A leucine near the N-terminus of the target, a CdiI immunity protein domain-containing protein from Vibrio, sits among side chains from all three CDRs and the framework of the starting nanobody. CDR2 and CDR3 also reach out to neighbouring target helices.

The target sequence: MILNFNCIRYFISGYFHQDWDIYGSTDKDVIAYFVNKEPLDQVNTLISELENLLELDMDNETADIILKESGCGYYFQADGLNAMDWFSRIEGLLKTERTRRSV

The starting nanobody: QVQLVESGGGLVQAGGSLRLSCAASGRTVSELNMGWFRQAQGKEREFVATILGIVGSGYYTNSVKGRFTISRDDATNTVYLQMNSLKPEDTAIYYCAAVPAFDDDYYSPGNSIQYWGQGTQVTVSS

Predicted structure:
Amino acid sequence: MILNFNCIRYFISGYFHQDWDIYGSTDKDVIAYFVNKEPLDQVNTLISELENLLELDMDNETADIILKESGCGYYFQADGLNAMDWFSRIEGLLKTERTRRSV
Amino acid sequence: QVQLVESGGGLVQAGGSLRLSCAASGRTVSELNMGWFRQAQGKEREFVATILGIVGSGYYTNSVKGRFTISRDDATNTVYLQMNSLKPEDTAIYYCAAVPAFDDDYYSPGNSIQYWGQGTQVTVSS
Repeated sequence: MILNFNCIRYFISGYFHQDWDIYGSTDKDVIAYFVNKEPLDQVNTLISELENLLELDMDNETADIILKESGCGYYFQADGLNAMDWFSRIEGLLKTERTRRSV
Repeated sequence: QVQLVESGGGLVQAGGSLRLSCAASGRTVSELNMGWFRQAQGKEREFVATILGIVGSGYYTNSVKGRFTISRDDATNTVYLQMNSLKPEDTAIYYCAAVPAFDDDYYSPGNSIQYWGQGTQVTVSS
């Protein structure tokens, strides 16, 4: 459903809070940890929500608000990314890690 | 526990305007991501517009951009769809839908409860 972002909020607040680096050294490592720790249904739902969010084509200011309201403590700007770039990167990393988990 | 009641549908001439209302109960509209979907006879239900509870920003399908405006009134707990420059192609049953923007159990994955209104008919005559 294009309206639902509950899994995005769970993912950001649980894995990308101010102490995110307890899960890994990079966002890629944290995402790998998430995909291997959580049920596959959770991973699939998160990917679906990200696809819906990206389809809305929202501006970066709105995306920043969503991340702040989800408790984001990861500074993706240090990687040269804006918020929508980072959402797109997260989706790609999740899909890659999901494929590795299924093998 | 969210109930949605649509109103404002009817018959209008092409080029005319209508305003649909969706009165919500059980939760405040700022706690919901709400939207409008429509289903024309013989077609699949399609997304029209959404308003996100967190930011209050509206997003639209391409065929209605510039003609439709989604808004909300926190005082009356109601979401509106202002439909201007109506075309016969806009004829459909319009459904209000909602999901929690912030569920108290949002740390419990898999809870995707969706709430739907009964629908309101919009007919645009040529």

All structures here are predicted, and every shift in binding is computed from them rather than measured. Numbering runs sequentially along each chain, without an antibody scheme.

When the first trial introduces A to N at position 97, Y to E at 106 and Y to T at 107, all in CDR3, the predicted complex is about as tight as before. The old side chains only graze the target. The pose shifts, and binder Y59 loses its hydrogen bond to target T62 while binder A101 gains a backbone bond to target F5, perhaps an even trade. The starting sequence remains the working design.

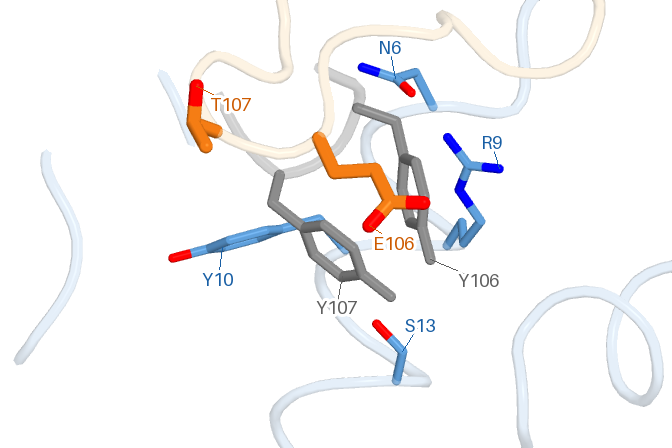
Y to E at 106 and Y to T at 107, with old side chains gray, new ones orange, and target N6, R9, Y10 and S13 blue. Dashes in these pictures mark polar contacts in a single prediction; the text follows the consensus of the predictions, so the two can differ.

From what the model says, I to Y at position 54 with Y to F at 107 likely diminishes binding greatly. In CDR2, I54 rests against target E69, while binder Y107 brushes target Y10. The variant has no reliable pose, so crowding by the new tyrosine is only a guess.

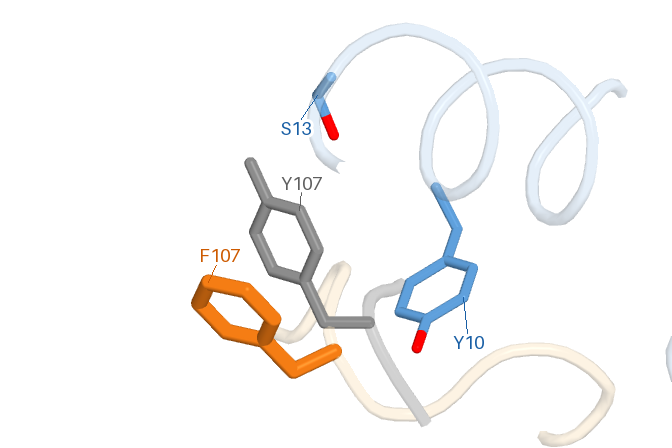
Y to F at 107, beside target Y10 and S13.

Next come A to L at position 101, F to I at 102 and Q to M at 114, and predicted affinity improves. Binder L101 now lies against target R9, whose long aliphatic stem suits a leucine. Residue 102 gives up packing on target R9 and E69, settles against N6, and forms backbone hydrogen bonds with N6 and R9. Binder P100 also bonds to target N6, and binder M114 covers target L3 as well as M1. Credit belongs to the set, which becomes the working design.

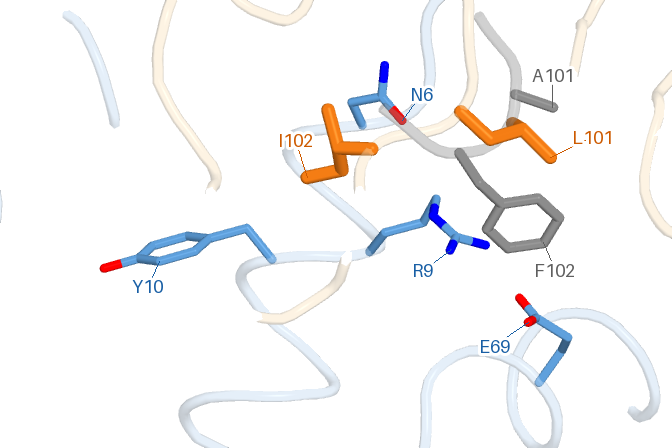
F to I at 102 and A to L at 101, with target N6, R9, Y10 and E69.

With S to A at position 57, S to G at 108 and G to P at 110, the modelled association seems to hold level. The proline meets target N6, C7 and Y10, where glycine had no lasting contact, but binder Y107 lets go of N6 and C7. Gain and loss may cancel, and the changes are not kept.

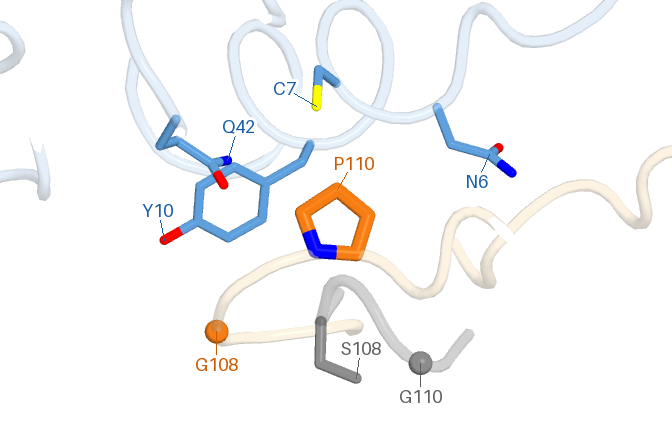
G to P at 110 and S to G at 108 near target N6, C7, Y10 and Q42, with the old binder superposed on the new pose.

When only S to A at position 57 and S to G at 108 are introduced, the predicted complex is essentially no different. Binder S57 merely skims target T62 and binder S108 has no regular partner, so both hydroxyls look dispensable. The working design stands.

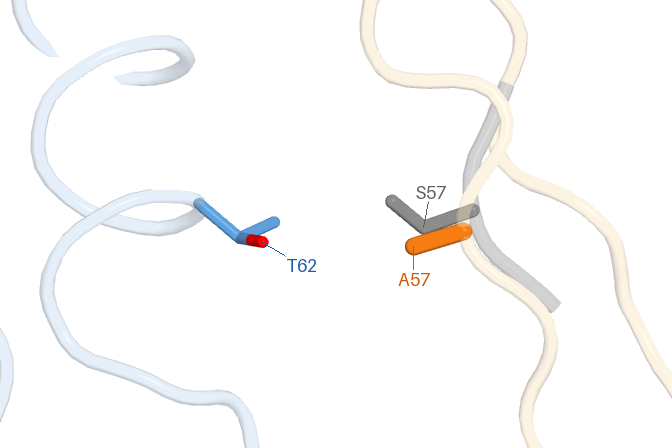
S to A at 57, beside target T62.

By the model's account, V to E at position 99 with I to F at 102 likely weakens binding severely. Binder V99 sits against target L3 and N4, and binder I102 against target N6. No dependable pose emerges, but burying a carboxylate beside a leucine would plausibly be costly.

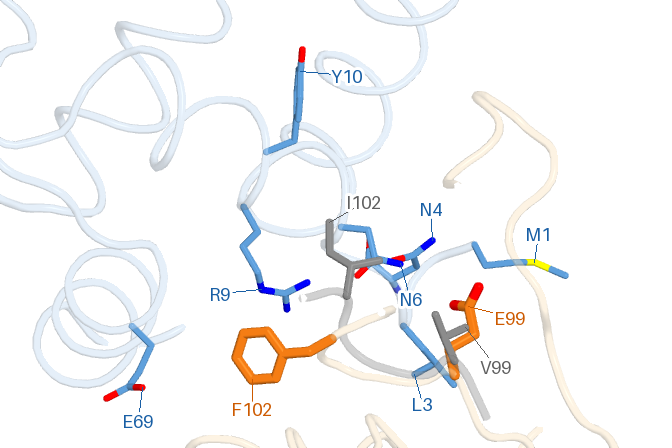
V to E at 99 and I to F at 102, with target L3, N4, N6 and R9.

The next trial makes G to F at position 35, L to V at 52 and M to L at 114, and predicted affinity falls steeply. All three face the target's N-terminal stretch: G35 of CDR1 is just within reach of L3, L52 of CDR2 leans on F5, and M114 of CDR3 covers M1 and L3. The variant cannot be placed with confidence, possibly because a ring at 35 takes space that target L3 needs.

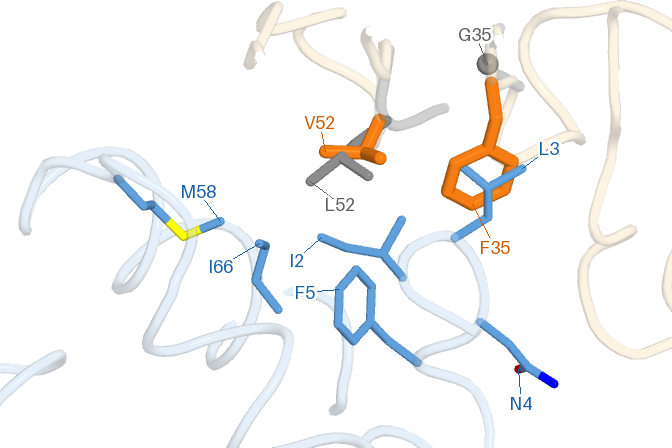
L to V at 52 and G to F at 35 near target I2, L3, F5 and M58, with the variant superposed on the earlier pose.

With G to I at position 35, V to N at 55 and M to Y at 114, the computed association seems to deteriorate badly. Each new residue finds a partner: I35 touches target L3, N55 hydrogen-bonds to target T62, and Y114 bonds to the backbone of target M1 and L3. But binder F37, F47 and L52 lose target L3, I2 and F5, respectively. The new polar contacts apparently cannot repay that lost hydrophobic packing.

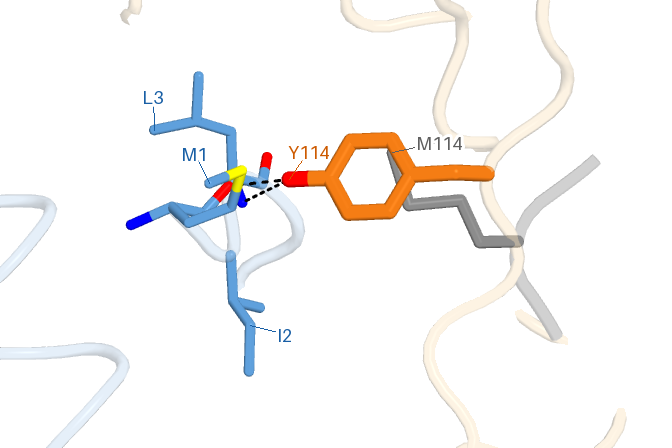
M to Y at 114, with target M1, I2 and L3.

When I to F at position 102 and Y to N at 107 are introduced, the predicted complex is weaker. The phenylalanine reaches target R9 but lacks the backbone hydrogen bonds of I102, and binder L101 comes off R9. In the working design, Y107 spreads across target N6, C7, Y10 and Q42, and the smaller asparagine holds none of them. Either loss could be responsible.

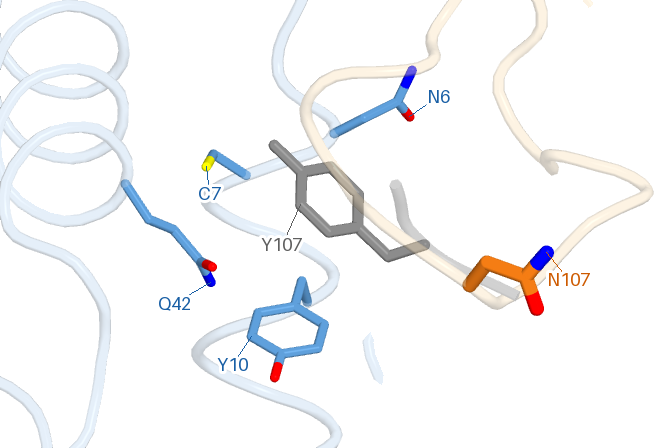
Y to N at 107, with target N6, C7, Y10 and Q42.

From what the model says, G to A at position 53 with G to P at 110 likely enhances binding. The proline ring again takes over from binder Y107, lying on target N6, C7 and Y10, and binder I102 adds packing against target R9 and Y10. Residue 53 has no lasting contact before or after. Replacing two glycines may stiffen the loops, but P110 brought no gain in its earlier company, so it cannot take sole credit. Both changes join the working design.

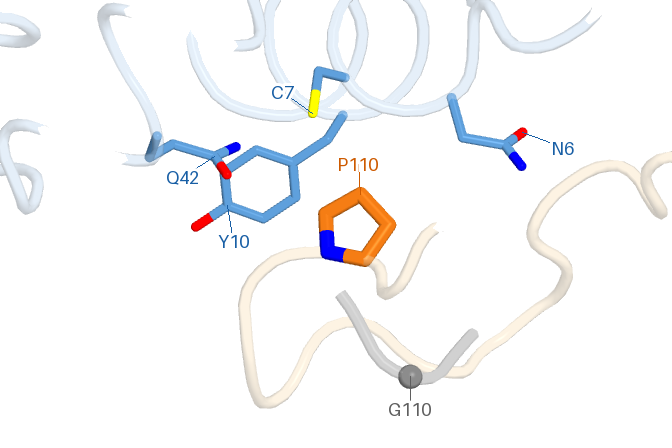
G to P at 110 near target N6, C7, Y10 and Q42, with the old binder superposed on the new pose.

Then come V to F at position 99 and P to L at 109, and predicted affinity worsens. The larger ring adds target I2 to its contacts with L3 and N4, while the leucine loses proline's hold on target Q42. The pose moves, parting binder F37 from target L3 and binder L52 from target F5, as though extra bulk were levering the partners out of register.

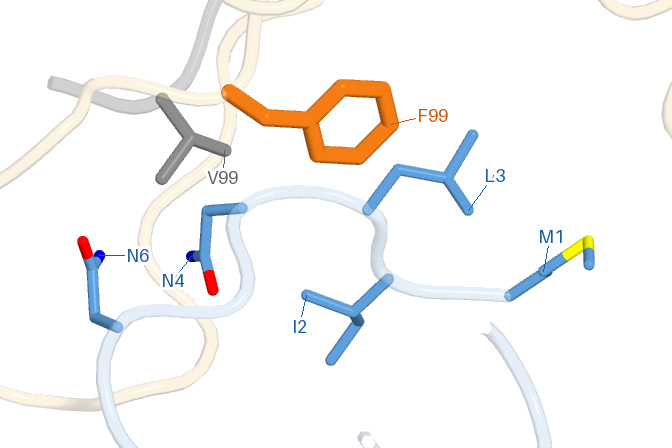
V to F at 99, with target M1, I2, L3, N4 and N6.

With V to E at position 99 and I to T at 102, the modelled association seems to deteriorate sharply. Polar groups replace the aliphatic side chains that cover target L3 and N4 at one spot and N6, R9 and Y10 at the other. No trustworthy pose results. Glutamate at 99 is again a suspect, though it has not been tested alone.

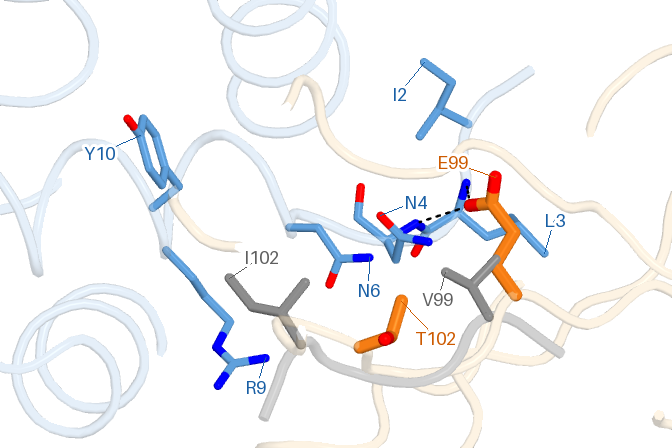
V to E at 99 and I to T at 102, with target L3, N4, N6, R9 and Y10.

When V to A at position 55 and S to A at 57 are introduced, the predicted complex is tighter. Binder A55 releases target T62 but keeps I65, and neighbouring binder I54 gains target I65 and I66. Residue 57 still only skims T62. Trimming CDR2 may let its isoleucine settle onto the hydrophobic face of this helix, and both changes are carried forward.

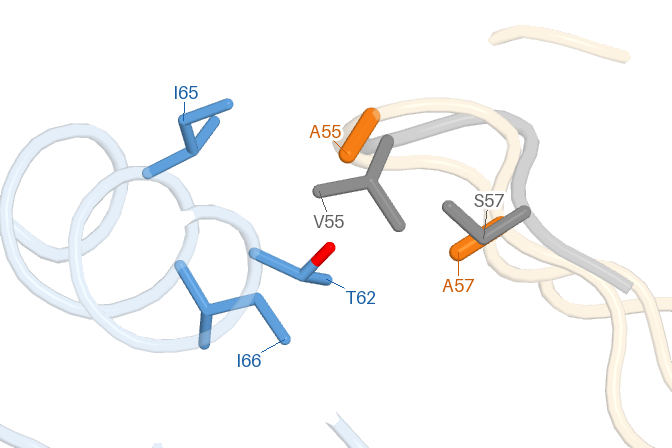
V to A at 55 and S to A at 57, with target T62, I65 and I66.

According to the model, A to W at position 97 with I to L at 102 likely cuts binding by a wide margin. The tryptophan presses on target I2 and L3, seemingly at its neighbours' expense, since binder F47 loses I2 and binder F37 and V99 lose L3. Meanwhile, binder L102 keeps target N6 but drops R9 and Y10, suggesting that the branching of this side chain matters.

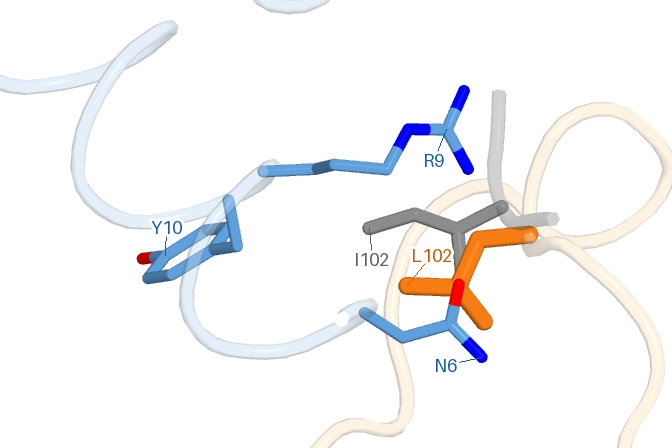
I to L at 102, with target N6, R9 and Y10.

Another trial makes Y to H at position 59 and Y to L at 106, and computed affinity declines. The histidine preserves tyrosine's packing on target L56 and M58. Binder Y106 now lies over target S13 and G14, small residues that leave room for a flat ring, whereas leucine only brushes Y10. That is the more visible loss, although the more polar histidine may contribute.

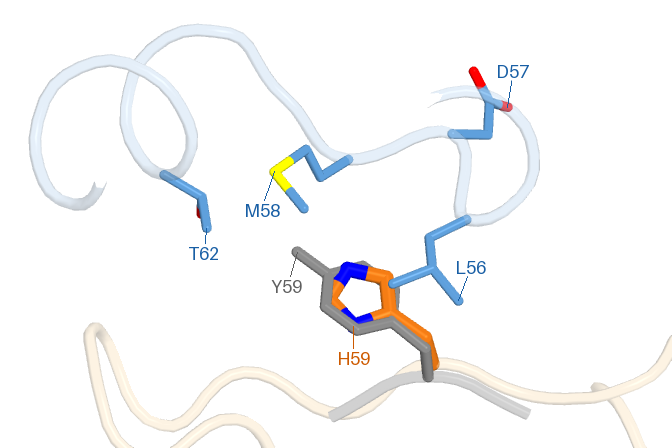
Y to H at 59, with target L56, D57, M58 and T62.

With P to Y at position 100, D to S at 105 and Y to R at 106, the predicted association seems to weaken drastically. The backbone bond from residue 100 to target N6 survives, but packing on target S13 and G14 disappears, and binder I102 slips off target R9 and Y10. The new serine and arginine only graze Y10. Removing an acid and adding a base may also be unfavourable near target R9.

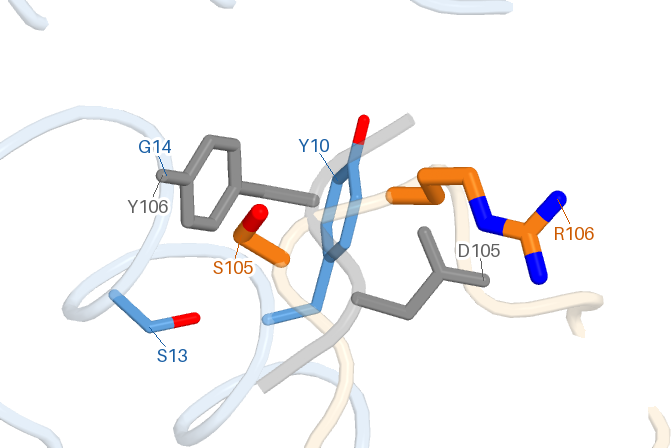
Y to R at 106 and D to S at 105, with target Y10, S13 and G14.

When N to G at position 33 and P to V at 100 are introduced, the modelled complex is far weaker. In CDR1, N33 hydrogen-bonds to the backbone of target L3, and glycine has no side chain to offer. Binder P100 may hold its own backbone ready for target N6. With no credible pose for the variant, both explanations stay tentative.

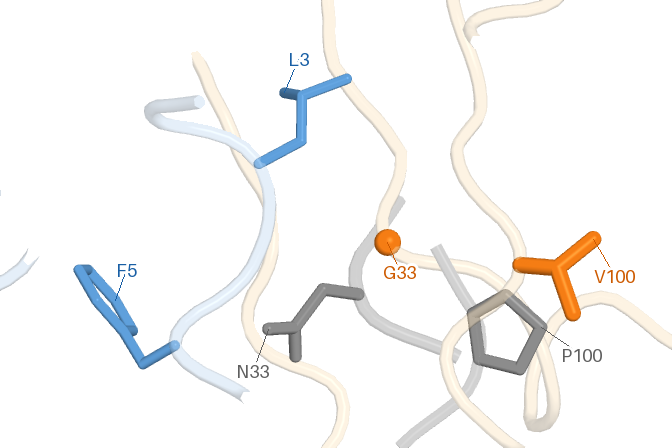
N to G at 33 and P to V at 100, with target L3 and F5.

From what the model says, G to K at position 35, L to I at 101 and Y to Q at 106 likely diminish binding greatly. The original residues lie beside target L3, against R9, and over S13 and G14, respectively. The variant's placement is uncertain, but a long, charged lysine seems ill suited to the hydrophobic surroundings of L3.

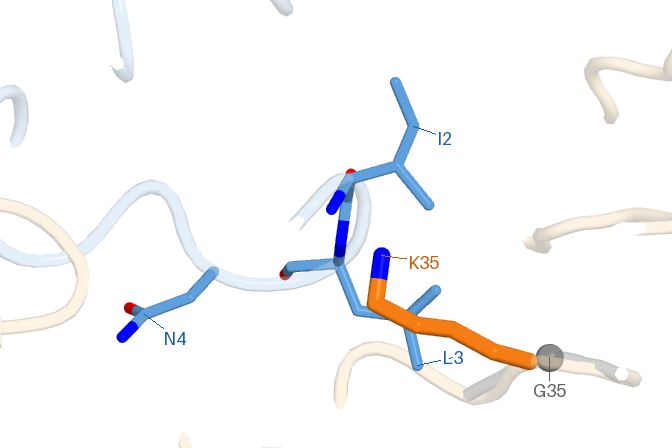
G to K at 35 near target I2, L3 and N4, with the variant superposed on the earlier pose.

The best design comes from the thirteenth trial and combines A53, A55, A57, L101, I102, P110 and M114. It is predicted to bind far better than the start, with a confidently modelled interface.

Its sequence: QVQLVESGGGLVQAGGSLRLSCAASGRTVSELNMGWFRQAQGKEREFVATILAIAGAGYYTNSVKGRFTISRDDATNTVYLQMNSLKPEDTAIYYCAAVPLIDDDYYSPPNSIMYWGQGTQVTVSS

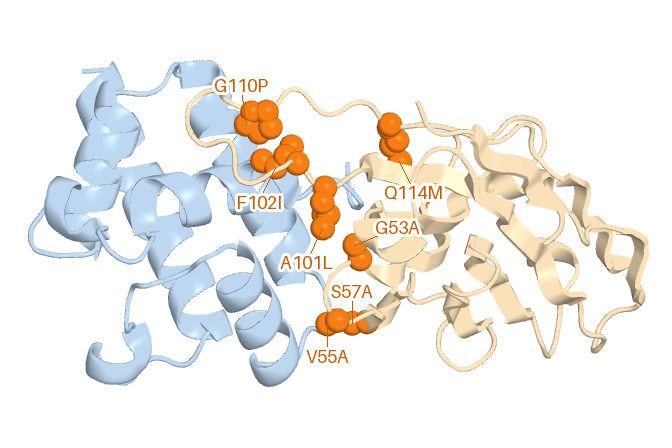
The final complex, with the target pale blue, the binder pale orange and side chains that differ from the start as orange spheres.

For this target, the predictions favor a close hydrophobic fit around its M1, I2, L3 and F5. The binder supplies aromatic F37 and F47, modestly sized T50, L52 and V99, and flexible M114, with N33 bonding to the target backbone. Along the target helix from N6 to G14, they favor backbone hydrogen bonds from binder P100 and I102, aliphatic packing from L101, I102 and P110, and a tyrosine at 106. Binder D104 adds a salt bridge to target R9, and binder S112 a hydrogen bond to target N6. In CDR2, small residues at 55 and 57 go with closer packing of I54 on target I65 and I66, while binder Y59 covers target L56 and M58.

The changes to avoid, all seen only in combinations, are bulk at binder positions 35, 97 and 99, charge beside target L3, and replacement of N33, I54, I102 or a well-seated Y106. A new contact that displaces the packing around the target's N-terminus is predicted to be a poor exchange.